# Editing a nanobody against a DUF4440 domain-containing protein

The target was a DUF4440 domain-containing protein from Hyellaceae.

Target sequence: MKISDEDFNELKDLEEKLWKAETRFDKNWMNKVLSSDFFEIGRSGKTYTREMTICCEPSEIPADLPLSNFKVSLIREDIAQVTYISSVNYQDGLEKGLRSSLWSKQSGEWKLEFHQGTPLYSAE

Starting nanobody, numbered sequentially like the target: QVQLVESGGGLVQVGGSLRLSCVVSGSIFDFKDIGWYRQAPGKRREMVADIFKSGRTAYAGSVKGRFTISRDNAKKTSYLQMNNVKPEDTGVYYCRLRIDYFYWGQGTQVTVSS

All structures and effects on binding were computed rather than measured, and the predictions may be mistaken.

## CDR3 and its neighboring loops

The first candidate combined F52Y in CDR2 with D100T in CDR3, and was computed to be strongly unfavorable against the starting design, which remained the reference. In that design, the binder's Phe52 rested against the target's Gln91 and Asp92. The binder's Asp100 lay against the target's Gly42 and Tyr48, hydrogen-bonding to the backbone of Arg43 and Ser44 and the side chains of Ser44 and Tyr48. A carboxylate can accept several hydrogen bonds at once, which threonine would probably struggle to match. However, the candidate could not be placed reliably on the target, and either edit could have been responsible.

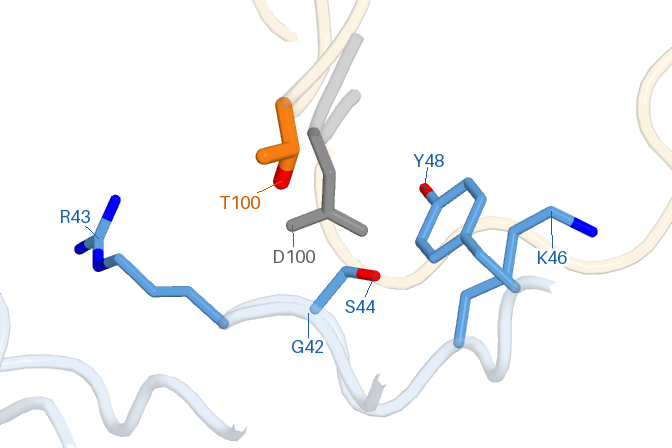
D100T laid onto the reference's pose near the target's Arg43, Ser44 and Tyr48, with the old side chain gray, the new one orange and target residues blue. The close-ups each come from a single predicted structure, whose polar contacts are dashed; the text goes by what most predictions agree on, which may be fewer bonds.

Two CDR3 edits, I99V and Y101F, were together computed to be unfavorable. Binder position 99 only grazed the target's Ser44 and Tyr48 with either side chain. The binder's Tyr101 had packed against the target's Arg24, Tyr48 and Cys56 and hydrogen-bonded to Arg24 and Glu40. Phe101 lay against the target's Tyr48, Thr53 and Cys56 but made neither bond. The missing hydroxyl was therefore the likelier cause, and neither edit was kept.

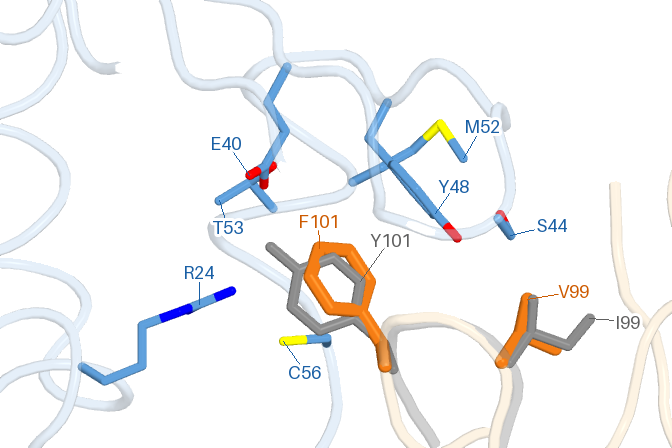
Y101F and I99V, with target residues including Arg24, Glu40, Ser44, Tyr48 and Cys56.

Pairing F29P in CDR1 with F102Y in CDR3 was computed to be favorable. The binder's Phe29 had made no lasting contact, whereas Pro29 settled against the target's Ser44. Binder position 102 leaned on the target's Ser59 both before and after. Proline restricts the backbone and may have held CDR1 closer to the target, although the added hydroxyl at 102 could also have contributed. This candidate became the reference.

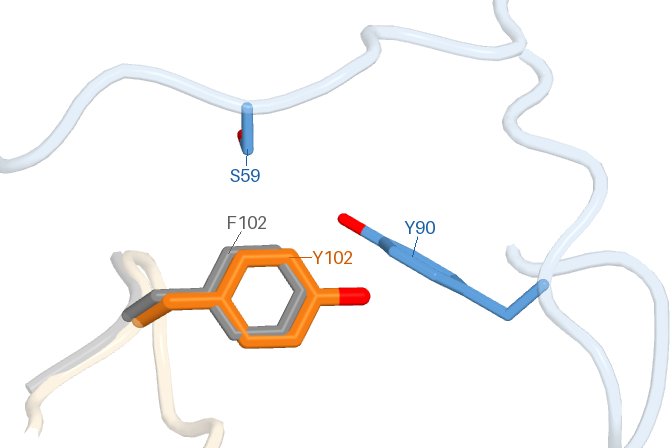
F102Y beside the target's Ser59 and Tyr90.

## CDR1 and the flank of CDR2

The next candidate changed three consecutive CDR1 residues, F31V, K32Q and D33E, and the set was computed to be favorable. Binder position 31 had no stable contact in either form. The binder's Lys32 had formed a salt bridge with the target's Glu95 but also sat near the positive Arg43; neutral Gln32 merely brushed the target's Asp92 and Glu95. The binder's Glu33 approached the like charge of the target's Asp92, where Asp33 had made no steady contact in the reference. Relief of repulsion from Arg43 may have helped, but with a salt bridge lost and two acids brought together, the contacts explained the gain poorly. All three edits were carried forward.

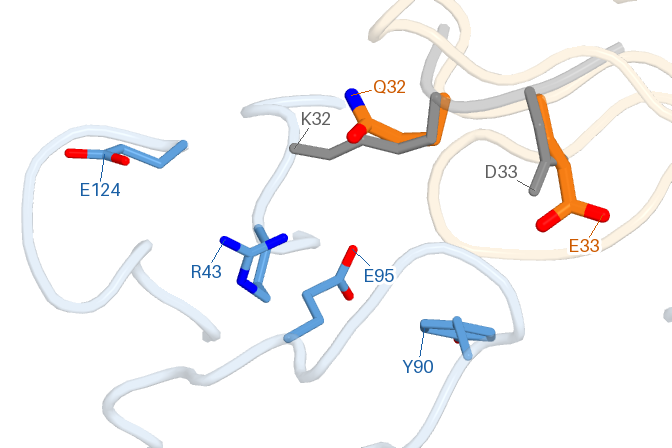
K32Q and D33E with the target's Arg43, Tyr90, Glu95 and Glu124.

T57I, a single edit in CDR2, was computed to be favorable and joined the reference. Neither threonine nor the more hydrophobic isoleucine held a contact with the target. Elsewhere, the binder's Asp30 gained packing against the target's Ser44. The benefit was presumably indirect, by a route the contacts did not reveal.

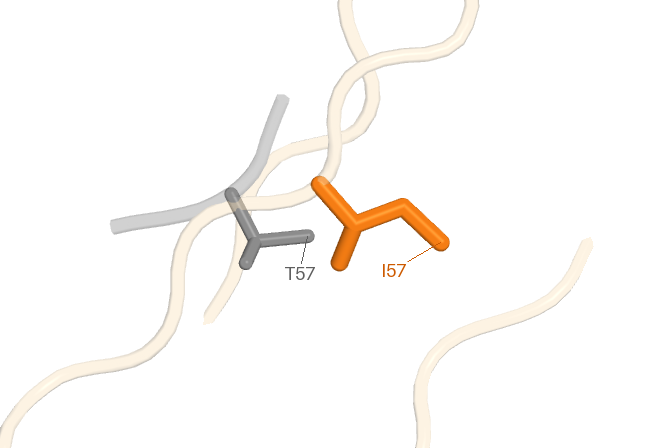
T57I, with no target residue near enough to be drawn.

P29F and Q32K restored two starting CDR1 residues, a change computed to be unfavorable. The binder's Pro29 had touched both Ser44 and Lys46 of the target, while Phe29 reached only Lys46. The binder's Lys32 again sat near the target's Arg43, and the backbone hydrogen bond between the binder's Ser27 and the target's Lys46 disappeared. This supported the earlier readings of loop shape and charge repulsion without separating them. Pro29 and Gln32 stayed.

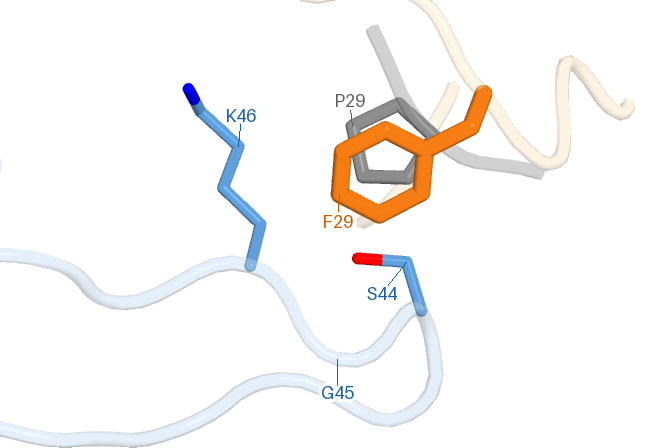
P29F next to the target's Ser44, Gly45 and Lys46.

## The middle of CDR3

On its own, R98G in CDR3 was computed to be strongly unfavorable. The binder's Arg98 had lain against the target's Tyr90 and formed a salt bridge with Glu95. Arginine suits such a site because it offers both a long packing surface and a positive tip. Glycine offers neither and loosens the backbone as well. No dependable binding pose emerged, and Arg98 was retained.

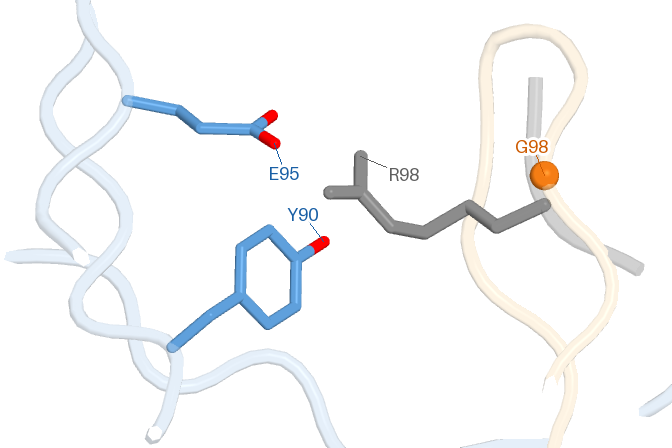
R98G with the target's Tyr90 and Glu95.

A candidate carrying A58N in CDR2 with D100L and Y101V in CDR3 was computed to be highly unfavorable. The binder's Ala58 had only skimmed the target's Gln91, but its Asp100 and Tyr101 had supplied hydrogen bonds to the target's Arg24, Glu40, Arg43, Ser44 and Tyr48. Leucine and valine side chains cannot make such bonds, which plausibly explained why the complex could not be modelled with confidence. The individual costs remained unknown, and all three edits were dropped.

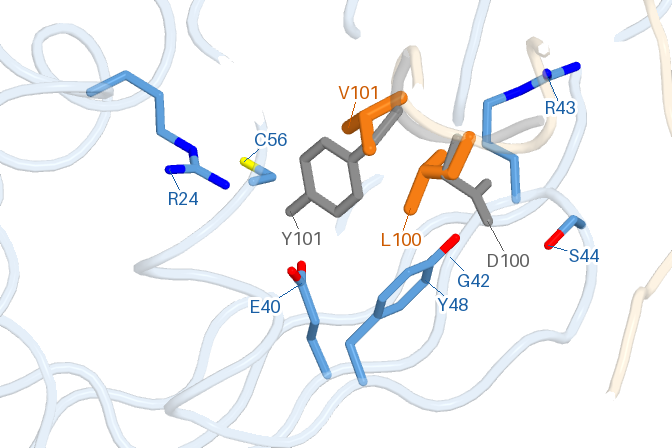
D100L and Y101V laid onto the reference's pose, among target residues including Arg24, Glu40, Ser44 and Tyr48.

The combination of S54Y in CDR2 and D100R in CDR3 was computed to be unfavorable by a wide margin. The binder's Ser54 had made only slight contact with the target's Asp92, while Asp100 had fitted closely against the target's Gly42 to Ser44 stretch. Arginine is much longer than aspartate and donates hydrogen bonds instead of accepting them, so it probably matched that site poorly. The bulk of Tyr54 may also have mattered. The candidate had no trustworthy pose, and the reference stood.

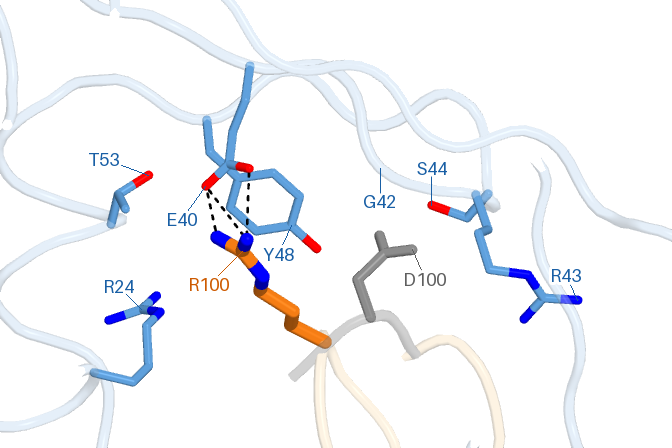
D100R with target residues including Gly42, Arg43, Ser44 and Tyr48.

## Around the target's Tyr90 and Asp92

E33K in CDR1 came with Y102T in CDR3, and the result was computed to be strongly unfavorable. The binder's Glu33 had lightly touched the target's Tyr90, whereas Lys33 packed against the target's Asp92 and formed a salt bridge with it. Meanwhile, the binder's Tyr102 had rested on the target's Ser59 and Tyr90, and the smaller Thr102 scarcely reached Glu57 and Ser59. The binder's Pro29, Asp30 and Tyr101 also lost their packing against the target's Lys46, Ser44 and Arg24, respectively. A new salt bridge apparently could not offset these scattered losses, and neither edit was adopted.

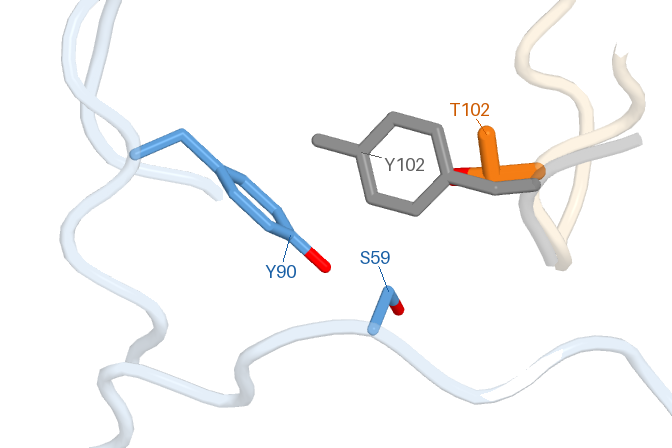
Y102T beside the target's Ser59 and Tyr90.

In CDR2, the single edit F52H was computed to be highly unfavorable. The binder's Phe52 had covered the target's Gln91 and Asp92, but the smaller, more polar histidine kept only Asp92. The binder's Arg56 now packed against that aspartate too, and its Asp50 brought a like charge close to it. Farther away, the binder's Ser27 lost its hydrogen bond to the target's Lys46, and the binder's Asp30 and Tyr101 stopped packing against the target's Ser44 and Arg24. The phenyl ring may have helped set the angle of the whole nanobody, and it stayed in the reference.

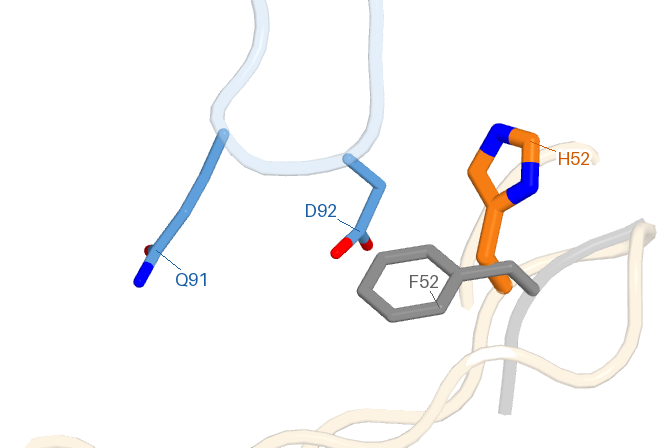
F52H with the target's Gln91 and Asp92.

## The two ends of CDR3

Y103R, at the end of CDR3, was computed to be unfavorable by a large margin and was discarded. The binder's Tyr103 had only glancing contact with the target's Lys46 and Tyr48, and Arg103 held none. The same Ser27, Asp30 and Tyr101 contacts that the binder lost with F52H were lost here. Light contact evidently did not make the tyrosine dispensable, perhaps because its ring supported the neighboring loops.

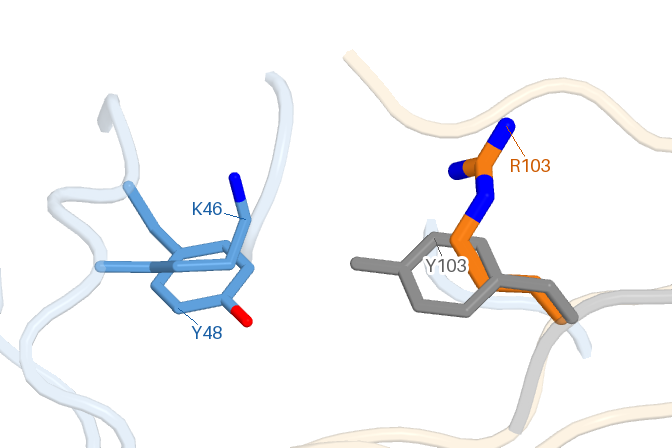
Y103R near the target's Lys46 and Tyr48.

Y103D put the opposite charge at the same position and was computed to be unfavorable, though less severely. Asp103 also lacked a stable contact. The binder's Ser27 and Pro29 lost their interactions with the target's Lys46, and its Asp30 no longer packed against the target's Ser44. The nearby Lys46 might tolerate an acid better than a base, but since both charges fared worse, loss of the tyrosine was the simpler shared explanation. Tyr103 remained.

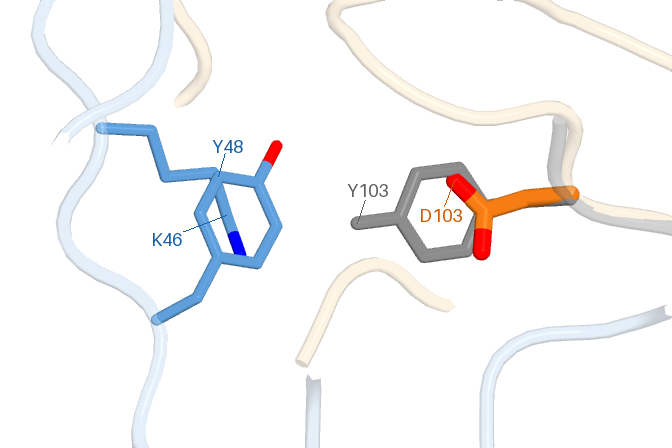
Y103D near the target's Lys46 and Tyr48.

At the other end of the loop, R98H was computed to be strongly unfavorable and was not kept. As with glycine, no reliable pose was found. Histidine is shorter than arginine and mostly uncharged at neutral pH, so it probably could not both lie along the target's Tyr90 and pair with Glu95. Two single edits thus pointed to a need for arginine's reach and charge.

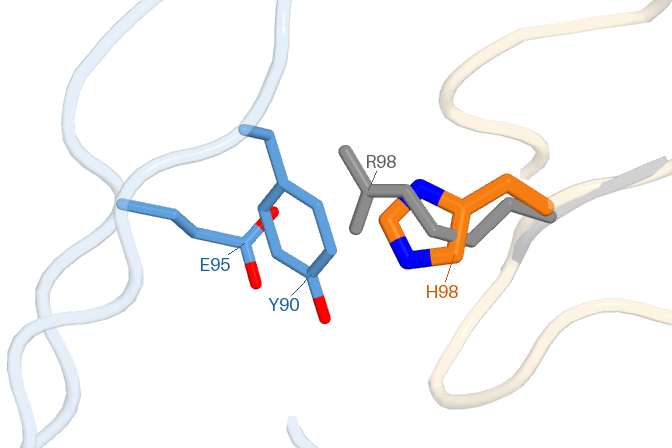
R98H laid onto the reference's pose, with the target's Tyr90 and Glu95.

## Hydroxyl side chains across the three loops

Together, S27G in CDR1 and Y101M in CDR3 were computed to be highly unfavorable. The binder's Ser27 had made a backbone hydrogen bond with the target's Lys46, which the more flexible Gly27 only brushed. The binder's Met101 still packed against the target's Tyr48 and Cys56 but gave up tyrosine's contacts with Arg24 and Glu40. Packing between the binder's Asp30 and the target's Ser44 also vanished. As with Phe101, hydrophobic contact alone seemed insufficient, although each case included a second edit. The reference was unchanged.

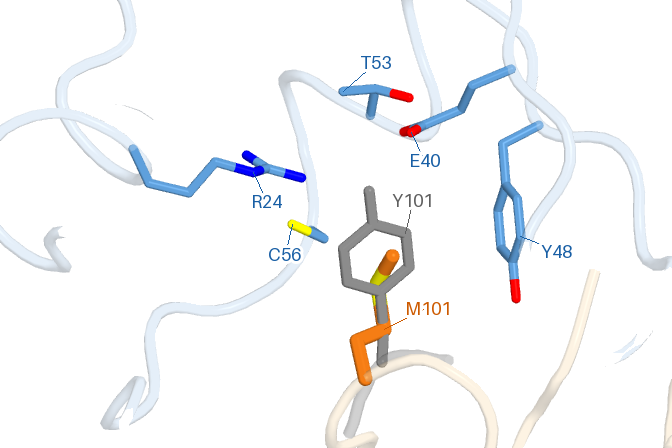
Y101M among the target's Arg24, Glu40, Tyr48, Thr53 and Cys56.

The CDR2 edit S54D was computed to be strongly unfavorable and was left out. The binder's Ser54 had sat just within reach of the target's Asp92, whereas Asp54 kept no contact. The binder's Arg56 gained packing against Asp92 and a hydrogen bond to its backbone, while the binder's Asp30 lost its packing against the target's Ser44. Repulsion between Asp54 and Asp92 may have shifted the loop, although the contacts did not show this directly.

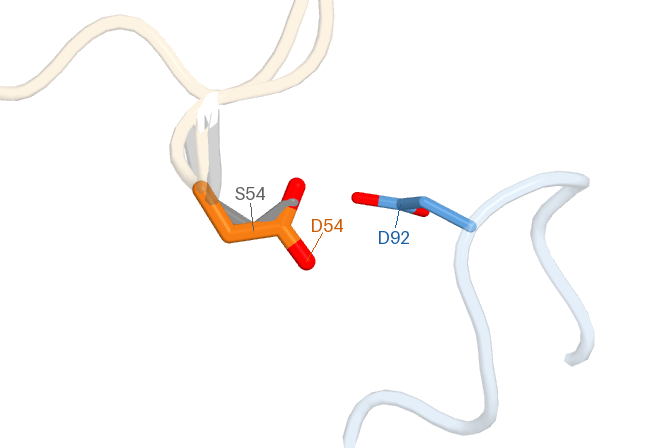
S54D and the target's Asp92.

## The whole interface

The best design overall was the reference established by T57I, carrying F29P, F31V, K32Q, D33E, T57I and F102Y. It was computed to be far more favorable than the start, and its interface was predicted with confidence.

Final sequence: QVQLVESGGGLVQVGGSLRLSCVVSGSIPDVQEIGWYRQAPGKRREMVADIFKSGRIAYAGSVKGRFTISRDNAKKTSYLQMNNVKPEDTGVYYCRLRIDYYYWGQGTQVTVSS

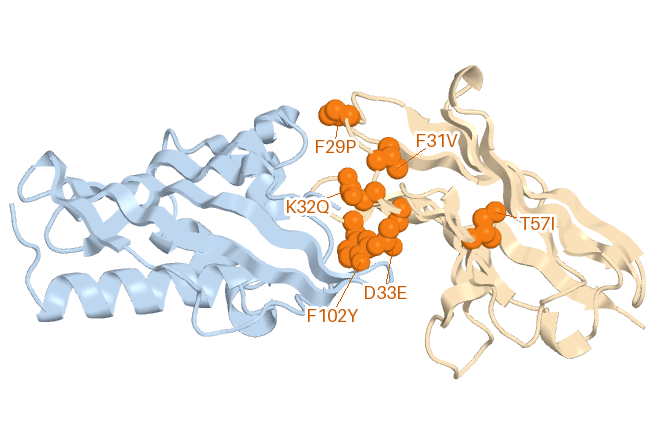
The final complex, with the target pale blue, the binder pale orange and the side chains that differ from the start as orange spheres.

The predictions favored a binder anchored by CDR3. They called for a long, positive Arg98 against the target's Tyr90 and Glu95. They also pointed, through combined edits only, to a short hydrogen-bond acceptor, Asp100, at the target's Arg43, Ser44 and Tyr48, and to Tyr101, with a ring for the target's Tyr48 and Cys56 and a hydroxyl for Arg24 and Glu40.

Around that core, the predictions favored aromatic Phe52, Tyr102 and Tyr103 on the binder, a small neutral Ser54, and Ile57 away from the contact surface. In CDR1, the preferred designs had Pro29 against the target's Ser44 and Lys46, together with an uncharged Gln32. The changes to avoid were shortening Arg98, stripping the hydrogen-bonding groups from binder positions 100 and 101, and placing histidine at 52, aspartate at 54 or either charge at 103. A new local contact was not enough to improve predicted binding when packing was lost elsewhere in the interface.